# Side-chain replacements in a minibinder for a Flavobacterium TonB domain

The target was a TonB C-terminal domain-containing protein from Flavobacterium.

Target sequence: MASCQKENKKPAIVNPPLKVEKKSPEKTALEYKVDENDKEIYNSPLVDSLPKYSGGMDKFHVFLKKNYVAPKEAVKNEAYGGVFVNFVIEKDGSLSDIKVLRDFGYKSGEELVRVLKLSPNWKPAIKDGYRVRCLYSVPFYVQ

Starting binder: NAKRMFKKFVKGLIAEGVSKTDSQELSVLLMASIEMGITPERSAPFPKGDPNMELLVKVYKQWVKEQ

In silico complex, binder last:
Amino acid sequence: MASCQKENKKPAIVNPPLKVEKKSPEKTALEYKVDENDKEIYNSPLVDSLPKYSGGMDKFHVFLKKNYVAPKEAVKNEAYGGVFVNFVIEKDGSLSDIKVLRDFGYKSGEELVRVLKLSPNWKPAIKDGYRVRCLYSVPFYVQ
Amino acid sequence: NAKRMFKKFVKGLIAEGVSKTDSQELSVLLMASIEMGITPERSAPFPKGDPNMELLVKVYKQWVKEQ
């Protein structure tokens, strides 16, 4: 029987914080400029700053679990699986072009689309100092 | 590292005859799946017999060999 007797005795970090200029070195994503002529959808691995759900991706996963209702027929038939959805995070952080790439039947993908349409705006992706349209993917495993 | 993985996946899919646009879309999906621990060898949700999913499996396995 394994016993975990972890005692969190991290010594306090007594080094004074580095004092830098009070002016923030980083903008929030919405403070970045927009090039209205750039219609490109950038692939998420290639942007400089990933798009992000407000409060972080852990909160996005909570949002999905909270709002997703497993289809009754899937539950009844003990059907489980992954739902794979791509969507675009627009320059204003809204979600568009939500596309089910695969689901496991029972309209499981349509339910994830419904949930994604409830999403608040994300922080948009940044590339080369601009807010850009960004392709993002959500693999969601229904159990 | 993520940029390098993505470019390899895209290149591998293009080499299998997938359009550039579809290769990018499928590669974003594969990257997200790997991040979530949903990989071809570990996950039943990748449907067998789907040509694009079989190509994803092929490209992923090639990348694993090169590590």

Every structure and binding effect described here was computed, not measured.

## Leucine in place of Lys3

The binder's Lys3, in helix 1, rested against target Leu46. The takeaway for leucine here: predicted binding deteriorated sharply. The mutant had no reliable pose. Leucine is hydrophobic enough for Leu46, so the lost charge may have mattered, perhaps because target Asp48 lay nearby.

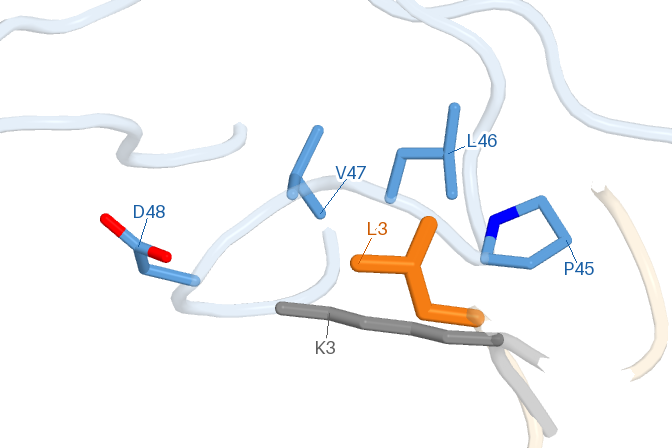
Leucine (orange) in place of Lys3 (gray), laid onto the earlier pose beside target Leu46 and Asp48 (blue). The close-ups each come from a single predicted structure, whose polar contacts are dashed; the discussion ignores those that don't recur across predictions.

## Valine in place of Met31, alanine in place of Phe46

Met31, in helix 2, had no steady target contact, while the loop residue Phe46 leaned on target Phe84. The way I see it, this pair was a large predicted gain for binding, and the mutant became the incumbent, the design to beat.

The pose shifted: Val31 met target Pro45, Ala46 met target Arg102, and binder Glu25 gained a backbone hydrogen bond with target Asn86. Smaller side chains may have allowed better seating, though neither replacement was tested alone.

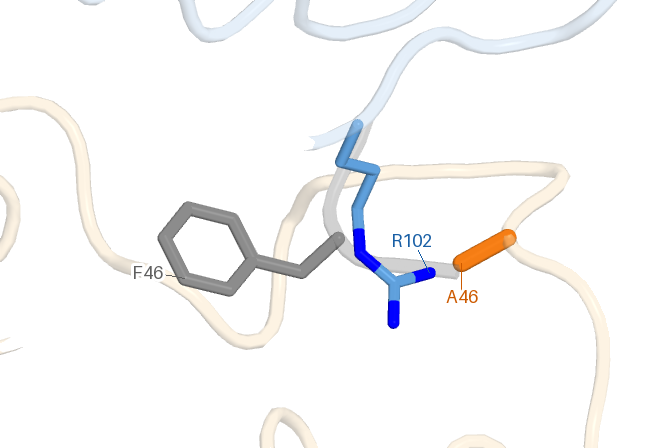
Alanine in place of Phe46 near target Arg102, with the old binder laid onto the new pose.

## Tryptophan in place of Phe6, tyrosine in place of Leu29

Phe6, in helix 1, covered target Asn43, Pro45 and Leu46; Leu29, in helix 2, touched target Phe84, Leu101 and Ser137. After these replacements, the binder was predicted to hold on more loosely than the incumbent.

Trp6 kept its partners, but Tyr29 retained only Phe84, and binder Ile38 lost target Phe84 and Pro139. The bulkier rings may have fitted poorly.

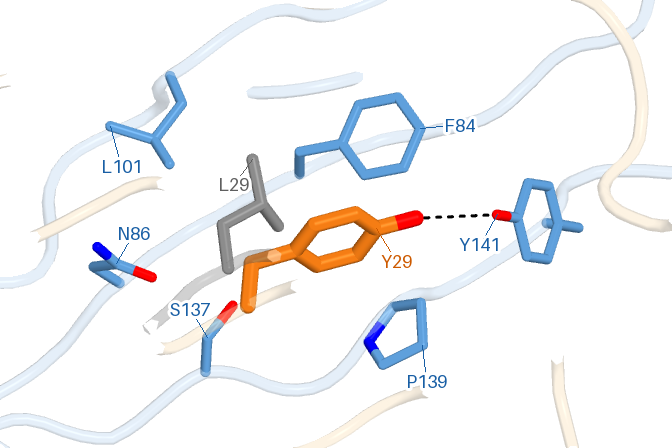
Tyrosine in place of Leu29, with target Phe84, Leu101 and Ser137.

## Valine in place of Ser43, lysine in place of Leu55

Ser43, in helix 3, sat against target Phe84; Leu55, in helix 4, made no lasting contact. Here the takeaway was that predicted binding improved, and both replacements were kept.

Val43 only grazed target Phe84 and Arg102, Lys55 found no partner, and binder Ile38 lost Phe84. These contacts did not explain the gain.

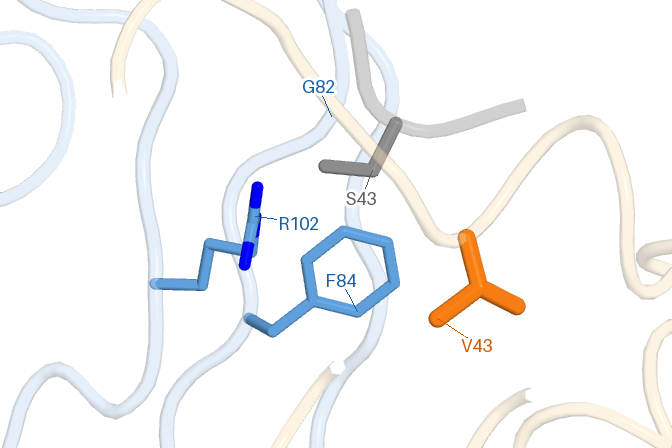
Valine in place of Ser43, with target Gly82, Phe84 and Arg102.

## Valine in place of Lys3, histidine in place of Gln24

Lys3 lay against target Leu46, and Gln24, in helix 2, brushed target Asn43. I read this pair as a loss for predicted binding. Both contacts survived, so the missing lysine charge was again a suspect, although histidine could have contributed.

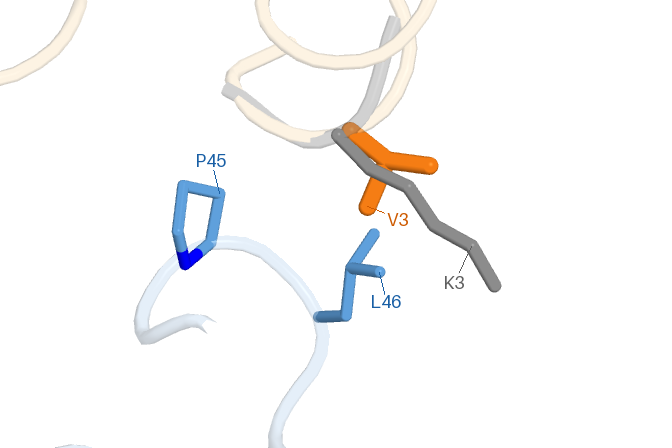
Valine in place of Lys3 near target Pro45 and Leu46, with the old binder laid onto the new pose.

## Glutamate in place of Lys3, arginine in place of Ser33

Lys3 touched target Leu46, while Ser33, in helix 2, skimmed target Phe84 and Pro139. With both replaced, the modelled grip was far looser than the incumbent's. No dependable pose emerged. Reversing the charge at position 3, crowding a hydrophobic patch with arginine, or both could have been responsible.

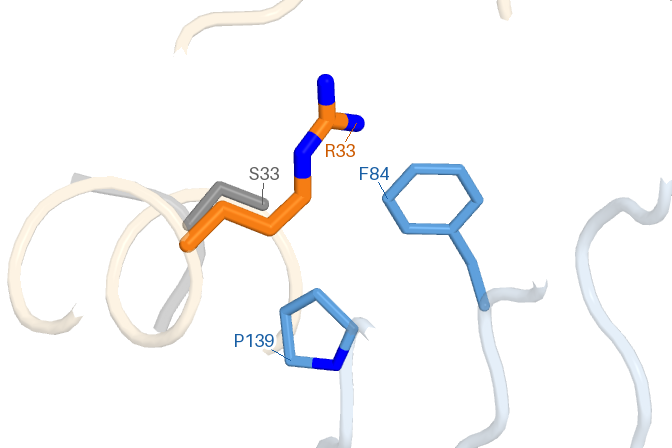
Arginine in place of Ser33, laid onto the earlier pose beside target Phe84 and Pro139.

## Valine in place of Ala32

Ala32, in helix 2, contacted target Ser137 and Pro139. The takeaway for valine: computed binding improved, making this the incumbent. Val32 kept both partners and also reached target Tyr136, so its extra methyl groups probably filled spare room against the strand.

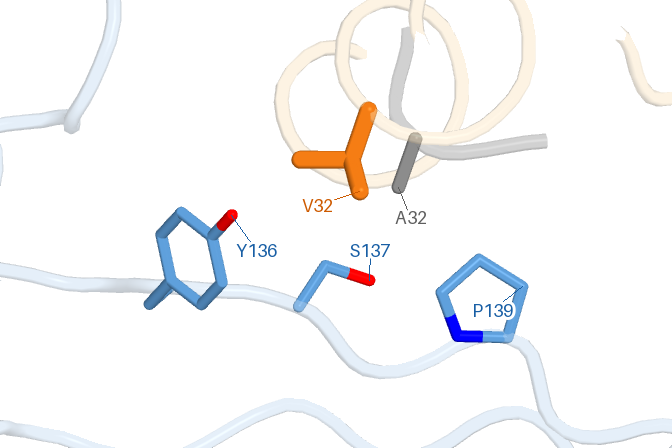
Valine in place of Ala32, with target Tyr136, Ser137 and Pro139.

## Alanine in place of Val28

One helical turn earlier, Val28 nestled among target Asn43, Leu135 and Tyr136. As I see it, alanine was a large predicted loss for binding. The mutant could not be placed with confidence, suggesting that trimming this side chain removed essential packing.

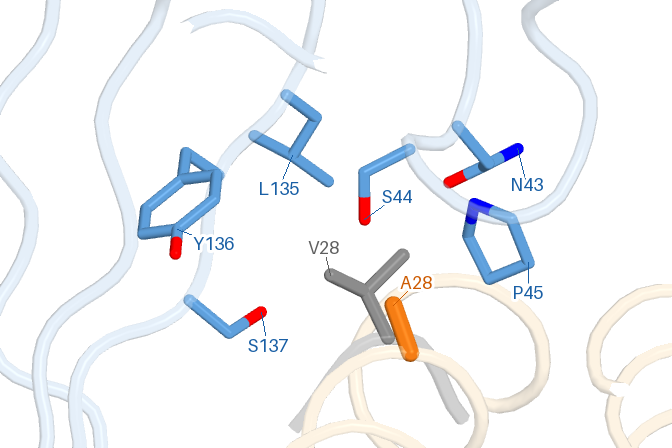
Alanine in place of Val28, with target Asn43, Leu135 and Tyr136.

## Glycine in place of Ala2

Ala2, at the start of helix 1, only just reached target Pro45. With glycine there, the binder was expected to hold about as tightly as the incumbent, which stayed. Gly2 made the same faint contact, so the methyl group apparently added little.

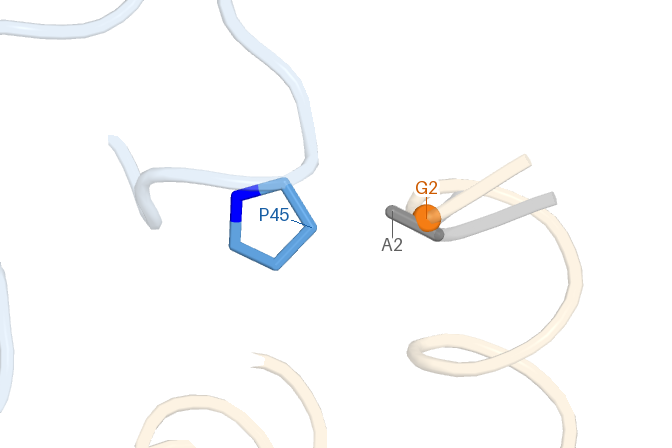
Glycine in place of Ala2, beside target Pro45.

## Glutamate in place of Phe6

The ring of Phe6 lay across target Asn43, Pro45 and Leu46. The verdict on glutamate: predicted binding deteriorated badly. No trustworthy pose remained, probably because a carboxylate is a poor substitute for a ring on this largely nonpolar surface.

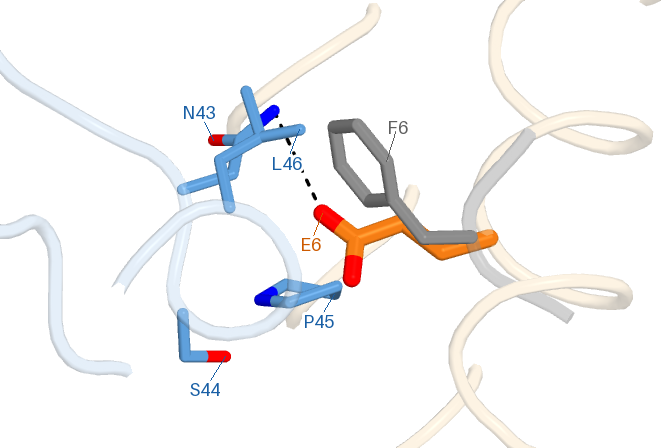
Glutamate in place of Phe6, with target Asn43, Pro45 and Leu46.

## Lysine in place of Glu25, isoleucine in place of Leu26

In helix 2, Glu25 formed a salt bridge with target Lys99 and a backbone hydrogen bond with target Asn86; Leu26 grazed target Leu101. To my eye, the pair was a loss for modelled binding.

Lys25 kept the hydrogen bond and touched target Leu135, but the salt bridge vanished. Ile26 had no steady contact, and binder Leu29 left target Pro139. Putting a positive charge near Lys99 was a plausible cause, though it was not isolated.

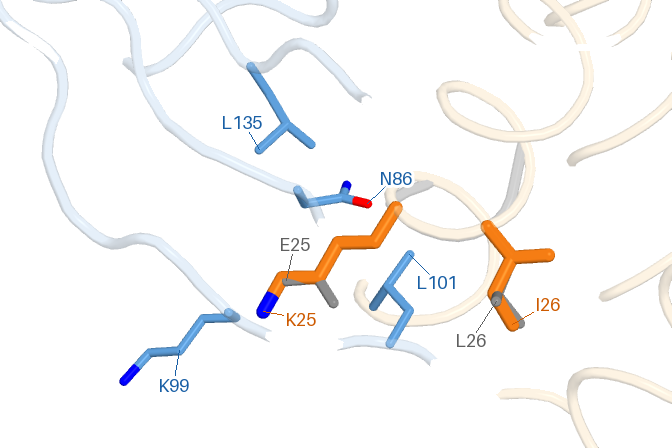
Lysine in place of Glu25 and isoleucine in place of Leu26, with target Asn86, Lys99, Leu101 and Leu135.

## Leucine in place of Lys3, valine in place of Met53

Lys3 met target Leu46, and Met53, in helix 4, met target Arg102. After both replacements, the binder was predicted to hold on far more loosely than the incumbent. Both contacts persisted and so offered no explanation, but the result echoed that of Leu3 alone.

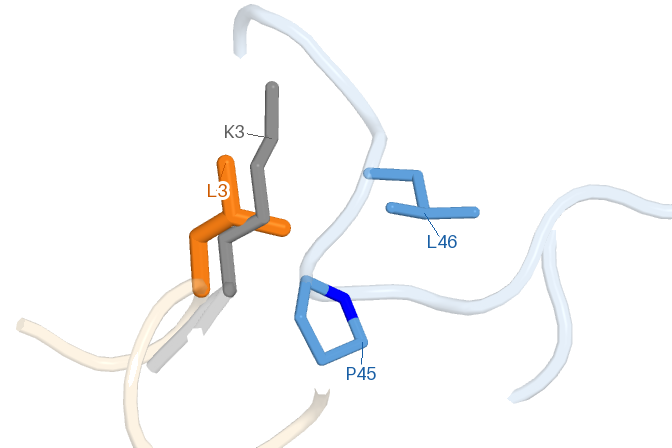
Leucine in place of Lys3, with target Pro45 and Leu46.

## Lysine in place of Arg42

Arg42, in helix 3, leaned on target Tyr141. The takeaway for lysine: predicted binding held steady, and arginine stayed. Lys42 preserved the charge and the contact, adding a backbone hydrogen bond with Tyr141 that brought no evident benefit.

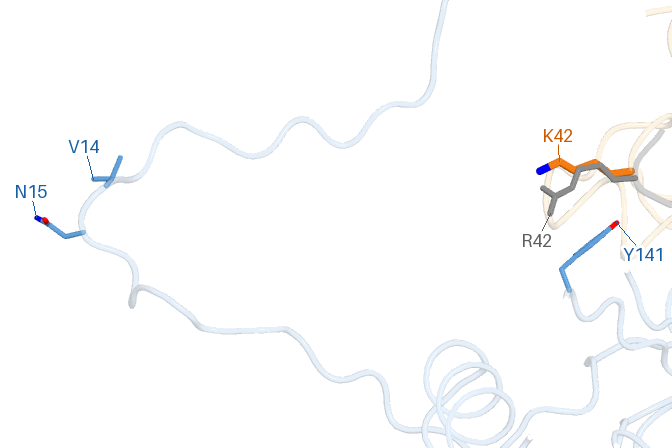
Lysine in place of Arg42, with target Val14, Asn15 and Tyr141.

## Isoleucine in place of Arg42

This replacement put a shorter, uncharged side chain where Arg42 met target Tyr141. I would call it a non-event for predicted binding, and it was not kept. Ile42 had no stable target contact, suggesting that this position's packing was dispensable.

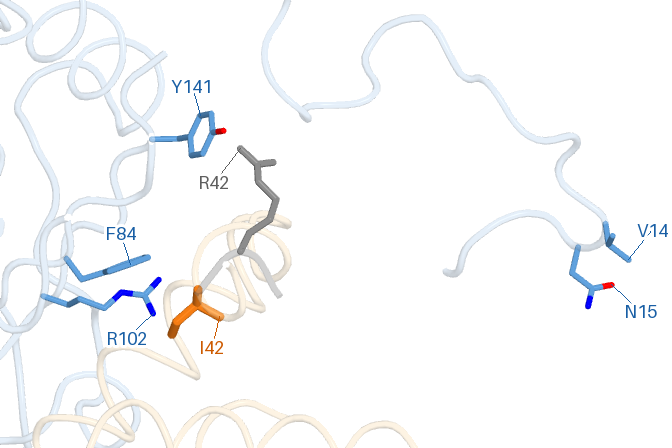
Isoleucine in place of Arg42, with target Phe84, Arg102 and Tyr141.

## Alanine in place of Ser23

Ser23, in helix 2, had no regular partner on the target. With alanine, the computed hold was about as tight as the incumbent's, so serine stayed. Ala23 likewise sat clear of the target, probably why little changed, although binder Ile38 picked up target Tyr141.

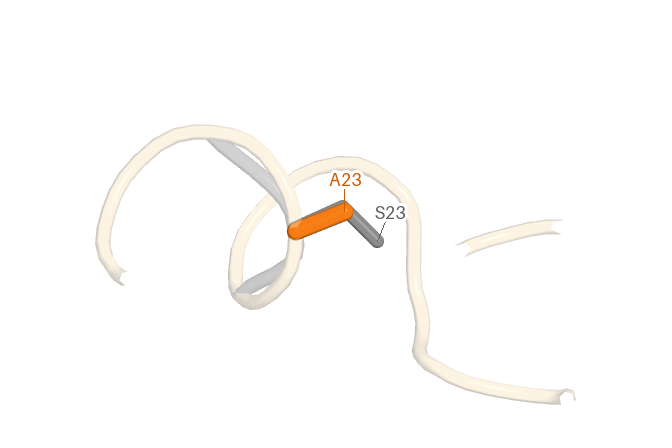
Alanine in place of Ser23, with no target residue close enough to draw.

## Tyrosine in place of Gln24, glutamine in place of Ile38

Gln24 brushed target Asn43, and the loop residue Ile38 rested on target Pro139. The upshot for this pair: predicted binding deteriorated.

Tyr24 still only brushed Asn43, while Gln38 scarcely reached Pro139 and binder Leu29 lost it. A polar amide may have suited the proline ring less well than isoleucine did, though tyrosine could share the blame.

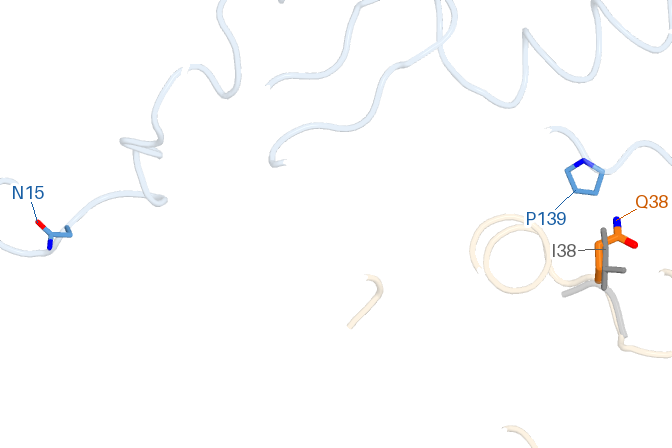
Glutamine in place of Ile38, with target Asn15 and Pro139.

## Tyrosine in place of Ile38, tryptophan in place of Ala46

In the binder's loops, Ile38 contacted target Pro139 and Ala46 lightly touched target Arg102. The way I see it, these aromatics were a predicted loss for binding.

Tyr38 reached target Pro139 and Tyr141, and Trp46 pressed against Arg102, while binder Leu29 lost Pro139. The contacts gave no clear explanation; perhaps the added bulk disturbed the seating.

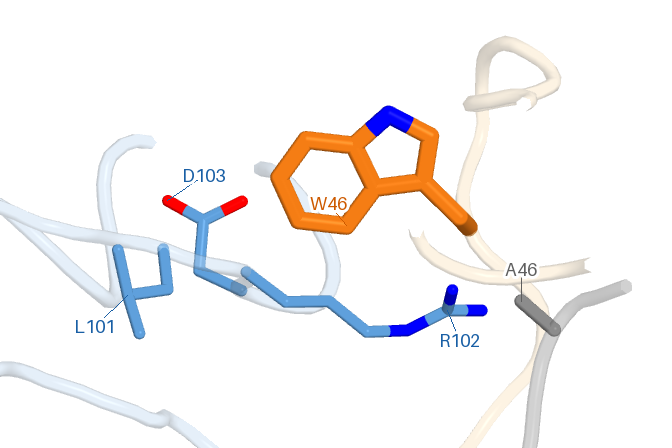
Tryptophan in place of Ala46, with target Leu101, Arg102 and Asp103.

## Leucine in place of Ser33

Ser33 made only glancing contact with target Pro139. After this replacement, the binder was predicted to hold on more tightly than the incumbent, and leucine was kept.

Leu33 settled onto Pro139 as binder Leu29 gave it up. Binder Ile38 gained target Tyr141, and binder Val43 gained target Phe84 plus a backbone hydrogen bond with target Arg102. Leucine probably covered the nonpolar proline better than serine could.

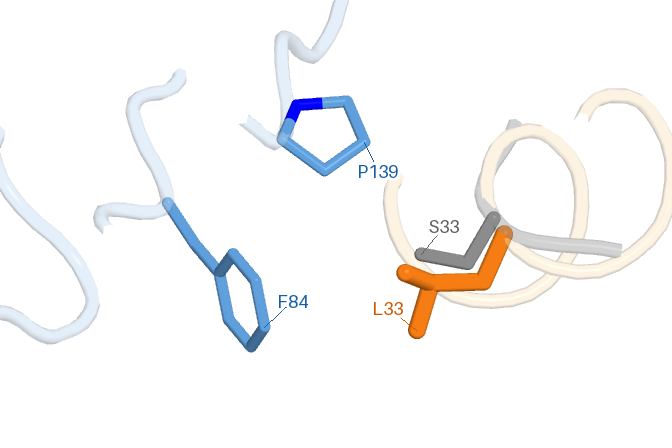
Leucine in place of Ser33, with target Phe84 and Pro139.

## What this target wants from a binder

The Leu33 mutant ranked best overall, with predicted binding far better than the start's. It also carried Val31, Val32, Val43, Ala46 and Lys55.

Its sequence: NAKRMFKKFVKGLIAEGVSKTDSQELSVLLVVLIEMGITPERVAPAPKGDPNMEKLVKVYKQWVKEQ

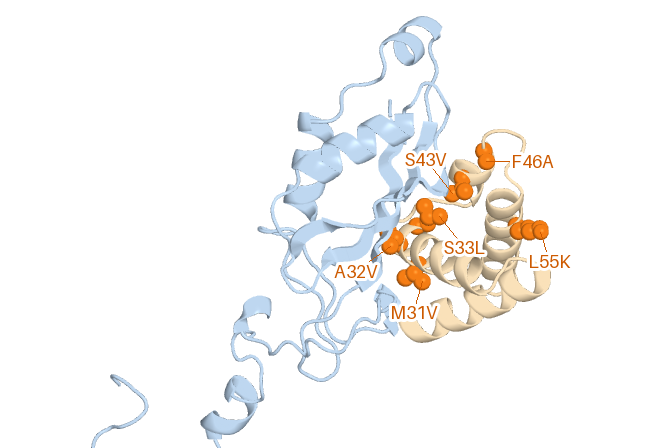
The final complex, with the target pale blue, the binder pale orange and side chains that differ from the start as orange spheres.

The predictions favored an aliphatic face on binder helix 2: Val28 against target Asn43, Leu135 and Tyr136, Leu29 against target Phe84, Leu101 and Ser137, and Val32 and Leu33 over target Pro139. Single replacements supported valine over alanine at 28 and 32, and leucine over serine at 33. Val31, Val43, Ala46 and Lys55 arrived in pairs, leaving their individual value uncertain.

Around that face, the predictions favored aromatic Phe6 on target Pro45 and Leu46, positive Lys3 beside Leu46 and, less certainly, acidic Glu25 opposite target Lys99. The binder's hydrophobic Met36 and Ile38 also covered Pro139, while its Val43 and Met53 met target Phe84 and Arg102. Binder positions 2, 23 and 42 tolerated the replacements tried.

The clearest things to avoid were shrinking Val28, putting glutamate at 6 and giving up Lys3. Paired mutants also argued, more tentatively, against lysine at 25, arginine at 33, glutamine at 38, and bulky aromatics at 29, 38 or 46.